# Side-chain substitutions in a minibinder against a DUF982 protein

Target, a DUF982 domain-containing protein from Mesorhizobium: MDYLHFFAPVRISRGQGHPVEEVDSVAEAMVFLRKWPTGRRGPVYQCALNCCSAALSGQMSAEEARKAFTGFARITRLLDDDMALPMGSDSMASIHALRR

Starting binder, 85 residues: SEEEFEEELEEIEEEVEELYDEAEENKGDRKFLRELFDVLMKLLERVNRASKKGHSRSKKVVRIQARIIELLAIAVILIEEIESN

Predicted structure:
Amino acid sequence: MDYLHFFAPVRISRGQGHPVEEVDSVAEAMVFLRKWPTGRRGPVYQCALNCCSAALSGQMSAEEARKAFTGFARITRLLDDDMALPMGSDSMASIHALRR
Amino acid sequence: SEEEFEEELEEIEEEVEELYDEAEENKGDRKFLRELFDVLMKLLERVNRASKKGHSRSKKVVRIQARIIELLAIAVILIEEIESN
Repeated sequence: MDYLHFFAPVRISRGQGHPVEEVDSVAEAMVFLRKWPTGRRGPVYQCALNCCSAALSGQMSAEEARKAFTGFARITRLLDDDMALPMGSDSMASIHALRR
Repeated sequence: SEEEFEEELEEIEEEVEELYDEAEENKGDRKFLRELFDVLMKLLERVNRASKKGHSRSKKVVRIQARIIELLAIAVILIEEIESN
């Protein structure tokens, strides 16, 4: 079984109180996504999960999945202006501010 | 129907590619980029809703999802660059 290794790890910073995580394969990205808080599994999460799943089934390359997973990580990090994961109403306030 | 699903995916894909072009032309415009983010989020919701009736992991669905996420991430980066001074 090919673990679909990335050419370079994706480094995830969840902010204060959380260690930096290195995600080095599609399999590891799936593990990360399965740990993502249930209440924050919106459209971007769903698409990232679908892309990584597609890579595991051979429908997408590991590098394409890496780009989708990296995009998910970027979007969810910036949607929480405090560099913390979107875990509450403050994250939605940040999204609203960006929409202006 | 299956044809309506395929037509909706085609329309979404065309709109996404047009938004890529517009993002390139407006990459210094913070107001446009914020509106772009909102539009892309709505398109992503449409893709998710449309795929419920079909093959959620079909190559076309997954390709469109990846394109939208990529452009969303680009918009975020560009907004951040403008606002960082």

The site is mostly helical. One target stretch supplies P43, V44, Q46, C47, N50, C51 and A54, and another supplies E64, K67, A68, G71, F72, R74 and I75, with Q59 and M60 in the loop between them. The binder presents its second and third helices to this surface. Every structure and binding outcome here is a computed prediction, and none has been measured.

## 1. D38Y/S58N/E80P

D38Y/S58N/E80P is predicted to impair binding relative to the starting design. Binder position 38 has no stable contact either way, and N58 loses the serine's slight touch on target Q59. P80 makes a backbone hydrogen bond to target R77, but the pose shifts and packing on target I75 and R74 is reduced. Proline may disturb the third helix, although its effect is not isolated.

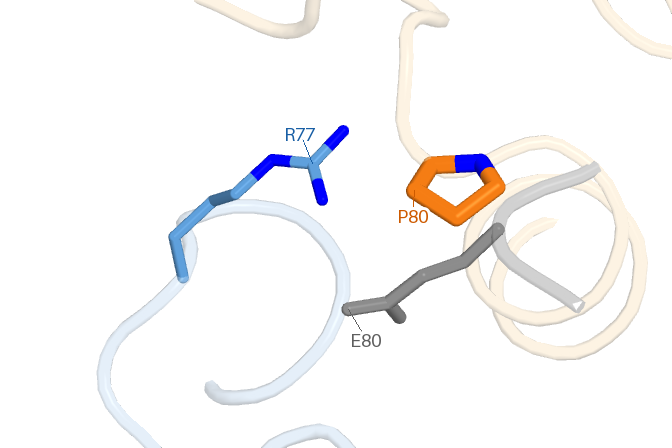
E80P beside target R77, with the old binder overlaid on the new pose, the old side chain gray, the new one orange and target residues blue. In every panel, a dashed line is a polar contact in that particular model; some don't hold up in repeat predictions, and the text doesn't count them.

## 2. N48Q

N48Q is predicted to improve binding and becomes the running best. In the second helix, the asparagine hydrogen-bonds to target Q46. Glutamine instead bonds to the backbone of target P43 and packs against P43 and Q46, plausibly because of its longer reach. The pose adjusts, bringing binder I69 against target F72 while K59 and Q65 give up some packing.

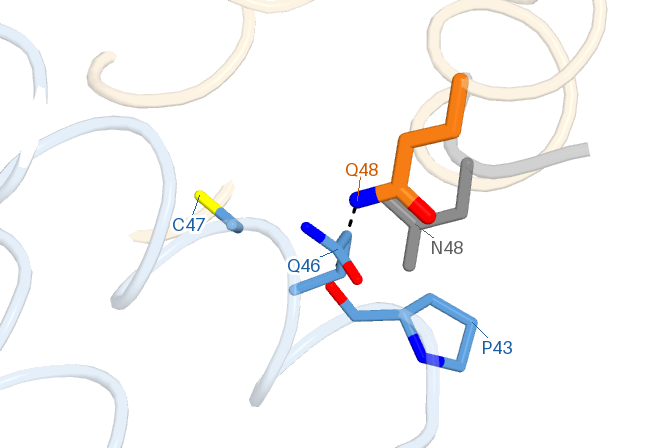
N48Q with target P43, Q46 and C47.

## 3. I77E

I77E leaves predicted binding about the same and is not kept. Both side chains lie against target R74 from the third helix, and glutamate adds a salt bridge. The cost of desolvating the charges may offset that attraction.

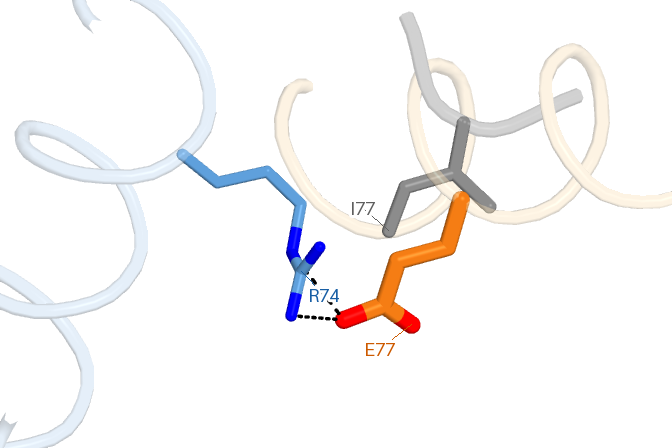
I77E beside target R74.

## 4. I69L

I69L is predicted to impair binding, so isoleucine stays. From the third helix, it packs against target V44, C47, A68, G71 and F72. Leucine keeps C47 and A68 and reaches A48, but loses the rest as the pose shifts. Its different branching appears to fit less well in this particular design.

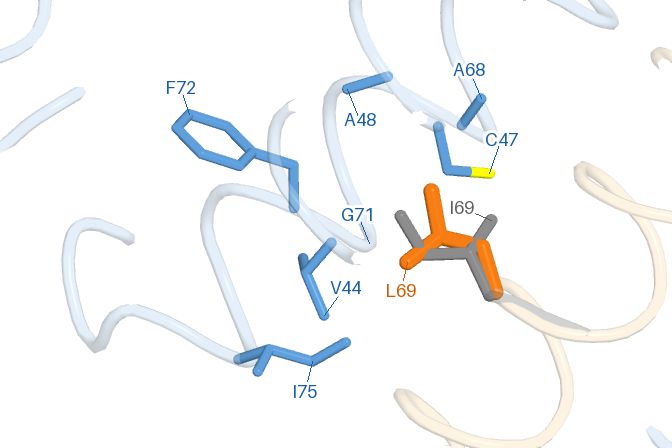
I69L among target V44, C47, A48, A68, G71 and F72.

## 5. R30E/L44F/A73N

R30E/L44F/A73N is predicted to impair binding severely, and no reliable pose emerges. In the running best, binder R30 has no stable contact, A73 only grazes the target, and L44 packs against target P43, V44 and C47. Phenylalanine could be too bulky there, but the substitutions cannot be separated.

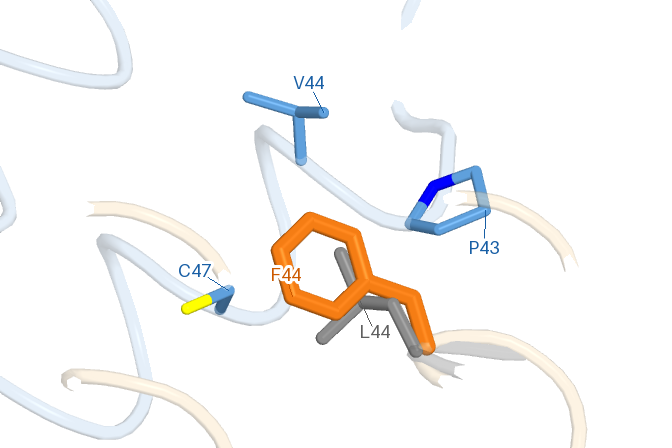
L44F laid onto the earlier pose, with target P43, V44 and C47.

## 6. Y20F

Predicted binding is essentially unchanged by Y20F, which is not retained. Neither ring at this first-helix position contacts the target consistently. The pose shifts, pairing binder F37 with target I95 and binder E70 with target K67, without a net benefit.

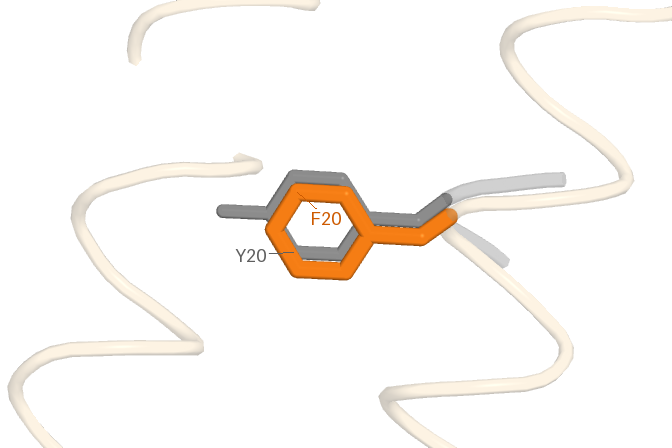
Y20F, with no target residue close enough to be drawn.

## 7. R30E/L33F/E80S

With R30E/L33F/E80S, binding is predicted to be greatly impaired. Binder positions 30 and 33 have no stable contact before or after, and S80 loses the glutamate's marginal contact with target R74 and R77. The pose shifts, separating binder F37 from target I75 and binder V76 from target R74, while Q65 and A73 gain packing. These changes do not readily explain so large a loss.

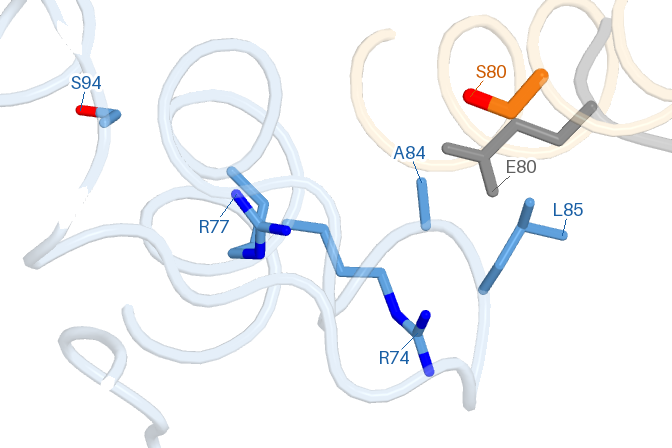
E80S near target R74, R77 and L85.

## 8. A73F

A73F is predicted to impair binding. The alanine, in the third helix, only brushes target G71, R74 and I75, whereas phenylalanine packs against T70, G71, R74 and S94. The pose also moves, suggesting that the rigid ring gains its contacts by displacing the binder from a better fit.

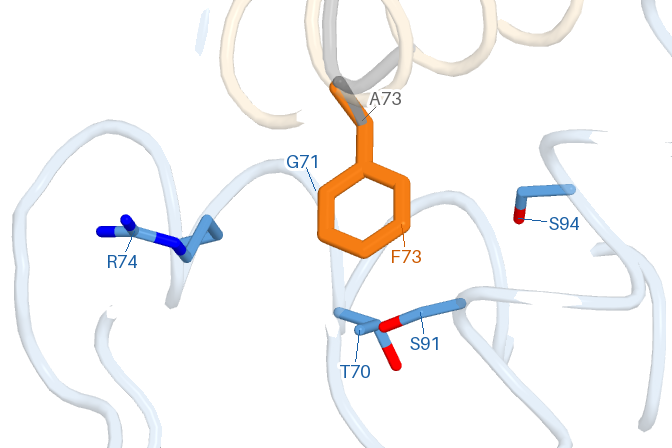
A73F with target T70, G71, R74 and S94.

## 9. F37Y/L44E/I69R

F37Y/L44E/I69R is predicted to impair binding sharply and yields no dependable model of the complex. Binder F37 had rested on target I75, and L44 and I69 shared the nonpolar patch around target V44 and C47. Burying charges there would probably be costly, though no single substitution can be blamed.

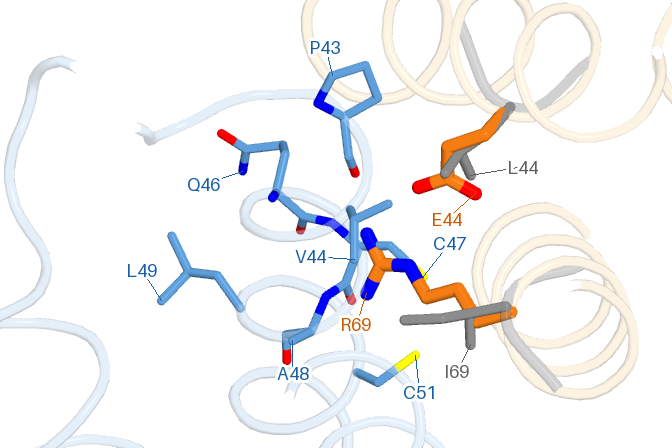
I69R and L44E laid onto the earlier pose, with target P43, V44, C47 and A48.

## 10. E45D/A66L/L72M

E45D/A66L/L72M is predicted to improve binding, and the running best now carries these substitutions alongside N48Q. Binder D45 keeps the glutamate's contact with target P43, and position 72 moves from target I75 to V44. A66 scarcely reaches the target, whereas L66 packs against its M60, E64, K67 and A68. Filling this space is a plausible source of the gain, but is not tested alone.

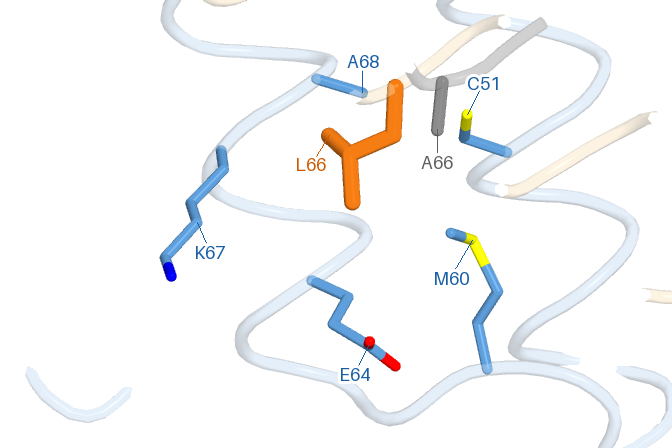
A66L with target C51, M60, E64, K67 and A68.

## 11. K59A

K59A has little effect on predicted binding, and lysine stays. Shortening this third-helix side chain removes most of its packing on target Q59. Binder R57 and R63 gain hydrogen bonds to that residue, which may compensate.

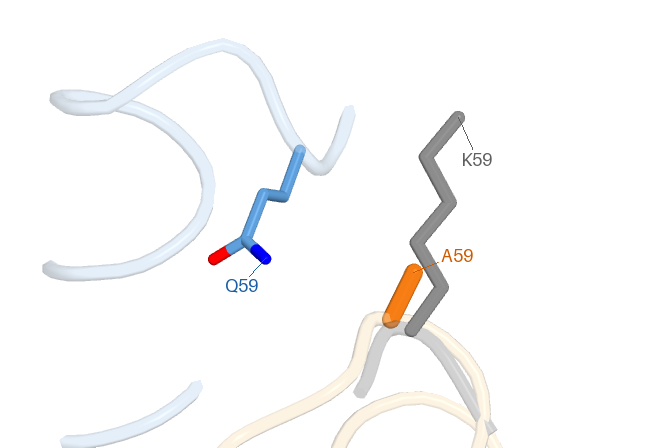
K59A beside target Q59.

## 12. K59S/V62I/Q65W

K59S/V62I/Q65W is predicted to impair binding substantially. Binder S59 loses target Q59, and I62 keeps target M60 but exchanges A54 for Q59. W65 replaces the glutamine's hydrogen bond to target N50 with packing on C47, N50 and C51. Binder Q48, R63 and L66 also lose contacts. Crowding by tryptophan is one possible cause, unconfirmed in this combination.

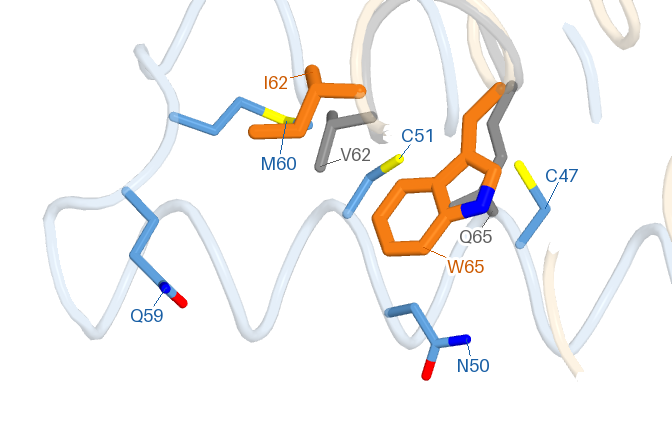
V62I and Q65W with target C47, N50, C51, Q59 and M60.

## 13. L9I/I69L/A73E

L9I/I69L/A73E produces no clear change in predicted binding and is set aside. Binder position 9 stays out of contact, while E73 adds a salt bridge to target R74. L69 keeps target C47, A68 and G71 and trades F72 for V44. Leucine's penalty in trial 4 may therefore depend on its surroundings, or be offset here by the other substitutions.

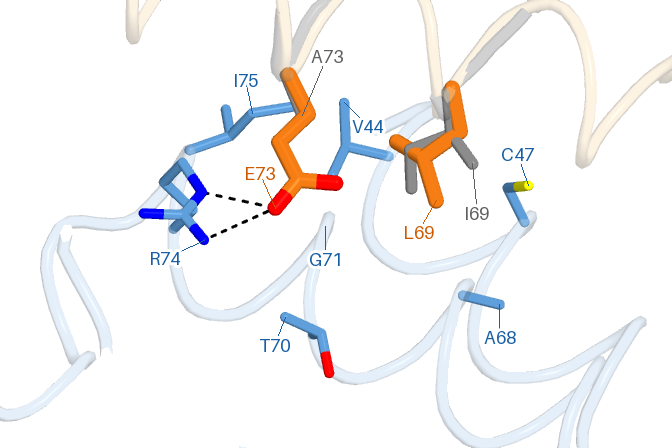
I69L and A73E with target V44, C47, A68, G71 and R74.

## 14. A73E

Alone, A73E also leaves predicted binding level, so alanine remains. Glutamate keeps the packing on target R74, extends to T70 and G71, and forms the salt bridge. Its flexibility may let it fit where phenylalanine fares poorly, yet pairing with R74 again brings no advantage.

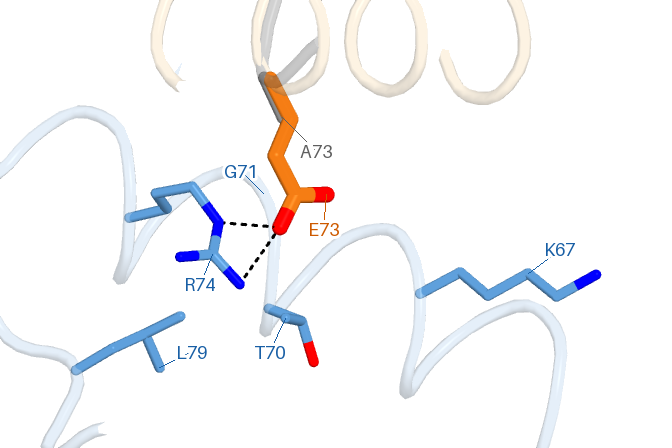
A73E with target T70, G71 and R74.

## 15. K59L/L66S/E83T

K59L/L66S/E83T is predicted to impair binding heavily. Binder L59 keeps target Q59 and adds M60, and position 83 has no stable contact. S66 gives up the leucine's packing on target M60, E64, K67 and A68, leaving only faint contacts. The pose shifts, and binder V62 and M72 lose target A54 and V44, respectively. This fits a need for nonpolar bulk at 66, without isolating it.

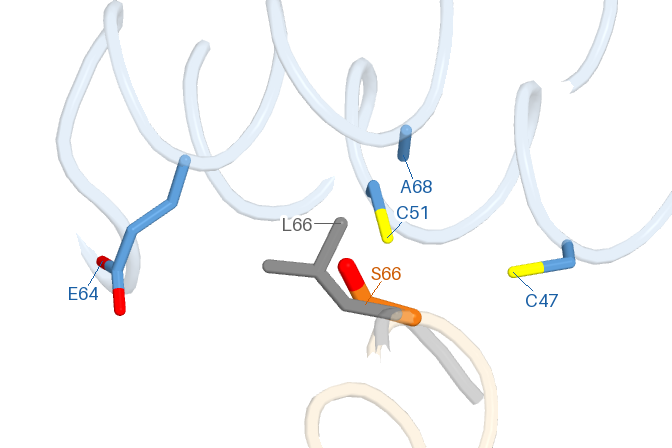
L66S near target C47, C51, E64 and A68.

## 16. R63K

R63K is neutral for predicted binding and is not carried forward. Lysine preserves the arginine's salt bridge from the third helix to target E64, so either positive side chain appears adequate.

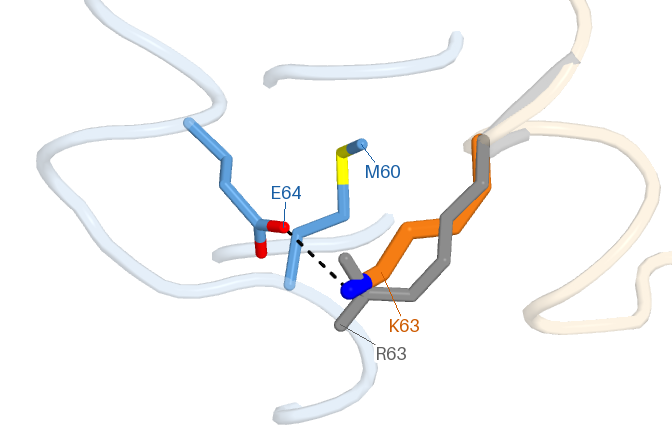
R63K with target M60 and E64.

## 17. V76Q

With V76Q, predicted binding holds steady, and valine is retained. Glutamine exchanges packing on target R74 for a hydrogen bond to its backbone, while binder I69 loses target A68 and contacts form elsewhere. This part of the third helix seems to tolerate polarity.

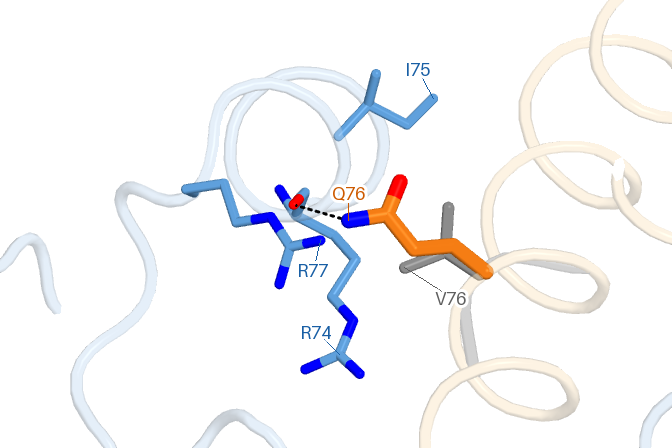
V76Q with target R74, I75 and R77.

## 18. V62L/A73E/E80D

V62L/A73E/E80D makes no appreciable difference to predicted binding and is not adopted. Binder L62 adds target N50 and Q59 to the valine's contacts with A54 and M60. E73 pairs with target R74, and D80 trades packing on target L85 for a salt bridge to R77. Loss of the bridge between binder R63 and target E64 may offset these additions.

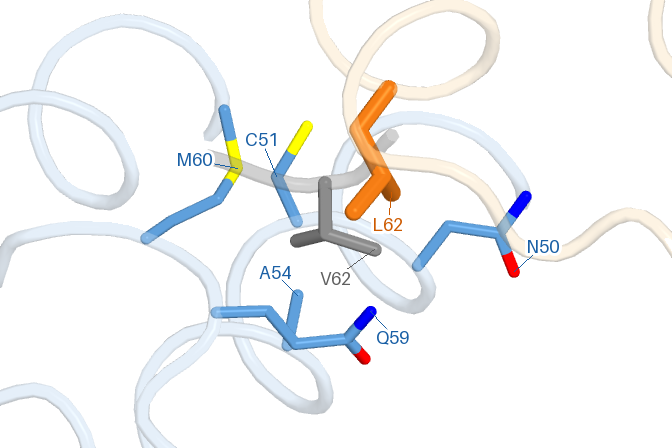
V62L with target N50, A54, Q59 and M60.

## 19. R34K/Q48I/V76M

R34K/Q48I/V76M is predicted to bind about as well as the running best, which stands. Binder position 34 has no stable contact, and M76 extends from target R74 to I75 and R77. I48 loses the backbone hydrogen bond but packs on target P43, Q46 and C47. Packing may thus matter more than that bond at 48, unless M76 compensates.

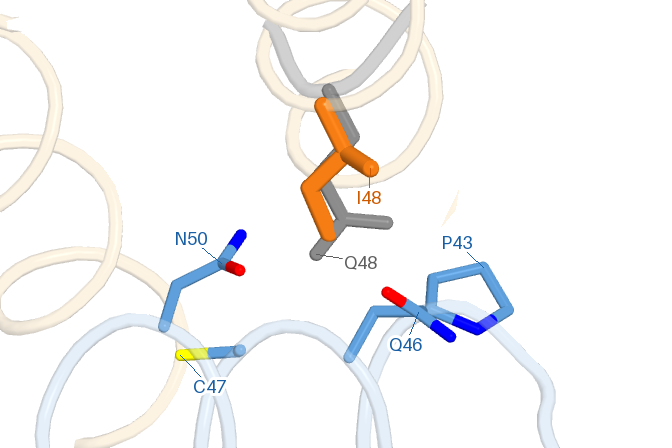
Q48I with target P43, Q46, C47 and N50.

## What the predictions favor

The best design carries E45D/N48Q/A66L/L72M. It has a confidently modelled interface and is predicted to bind far better than the starting design.

Final binder: SEEEFEEELEEIEEEVEELYDEAEENKGDRKFLRELFDVLMKLLDRVQRASKKGHSRSKKVVRIQLRIIELMAIAVILIEEIESN

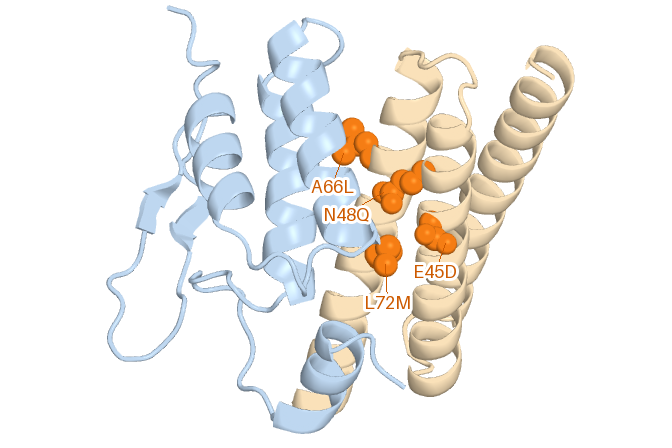
The final complex, with the target pale blue, the binder pale orange and the side chains that differ from the start as orange spheres.

The predictions favor a nonpolar core fitted closely to the target's helices. Binder M41, L44 and M72 cover target V44, with L44 also reaching P43 and C47, and binder F37 rests on target I75. Isoleucine is the safer choice at binder 69, against target C47, A68, G71 and F72. Leucine at binder 66 appears to fill the space by target M60 and A68, with valine or leucine beside it at 62.

Around this core, binder 48 favors a side chain that packs on target P43 and Q46, with glutamine giving the only predicted gain from a single substitution. Binder Q65 hydrogen-bonds to target N50, and either arginine or lysine at 63 pairs with target E64. Binder positions 59, 76 and 77 tolerate change, but added salt bridges to target R74 or R77 bring no predicted gain.

The predictions disfavor phenylalanine at binder 73. On weaker evidence from combined substitutions, they also advise against charges at 44 and 69, large rings at 44 and 65, serine at 66 and proline at 80.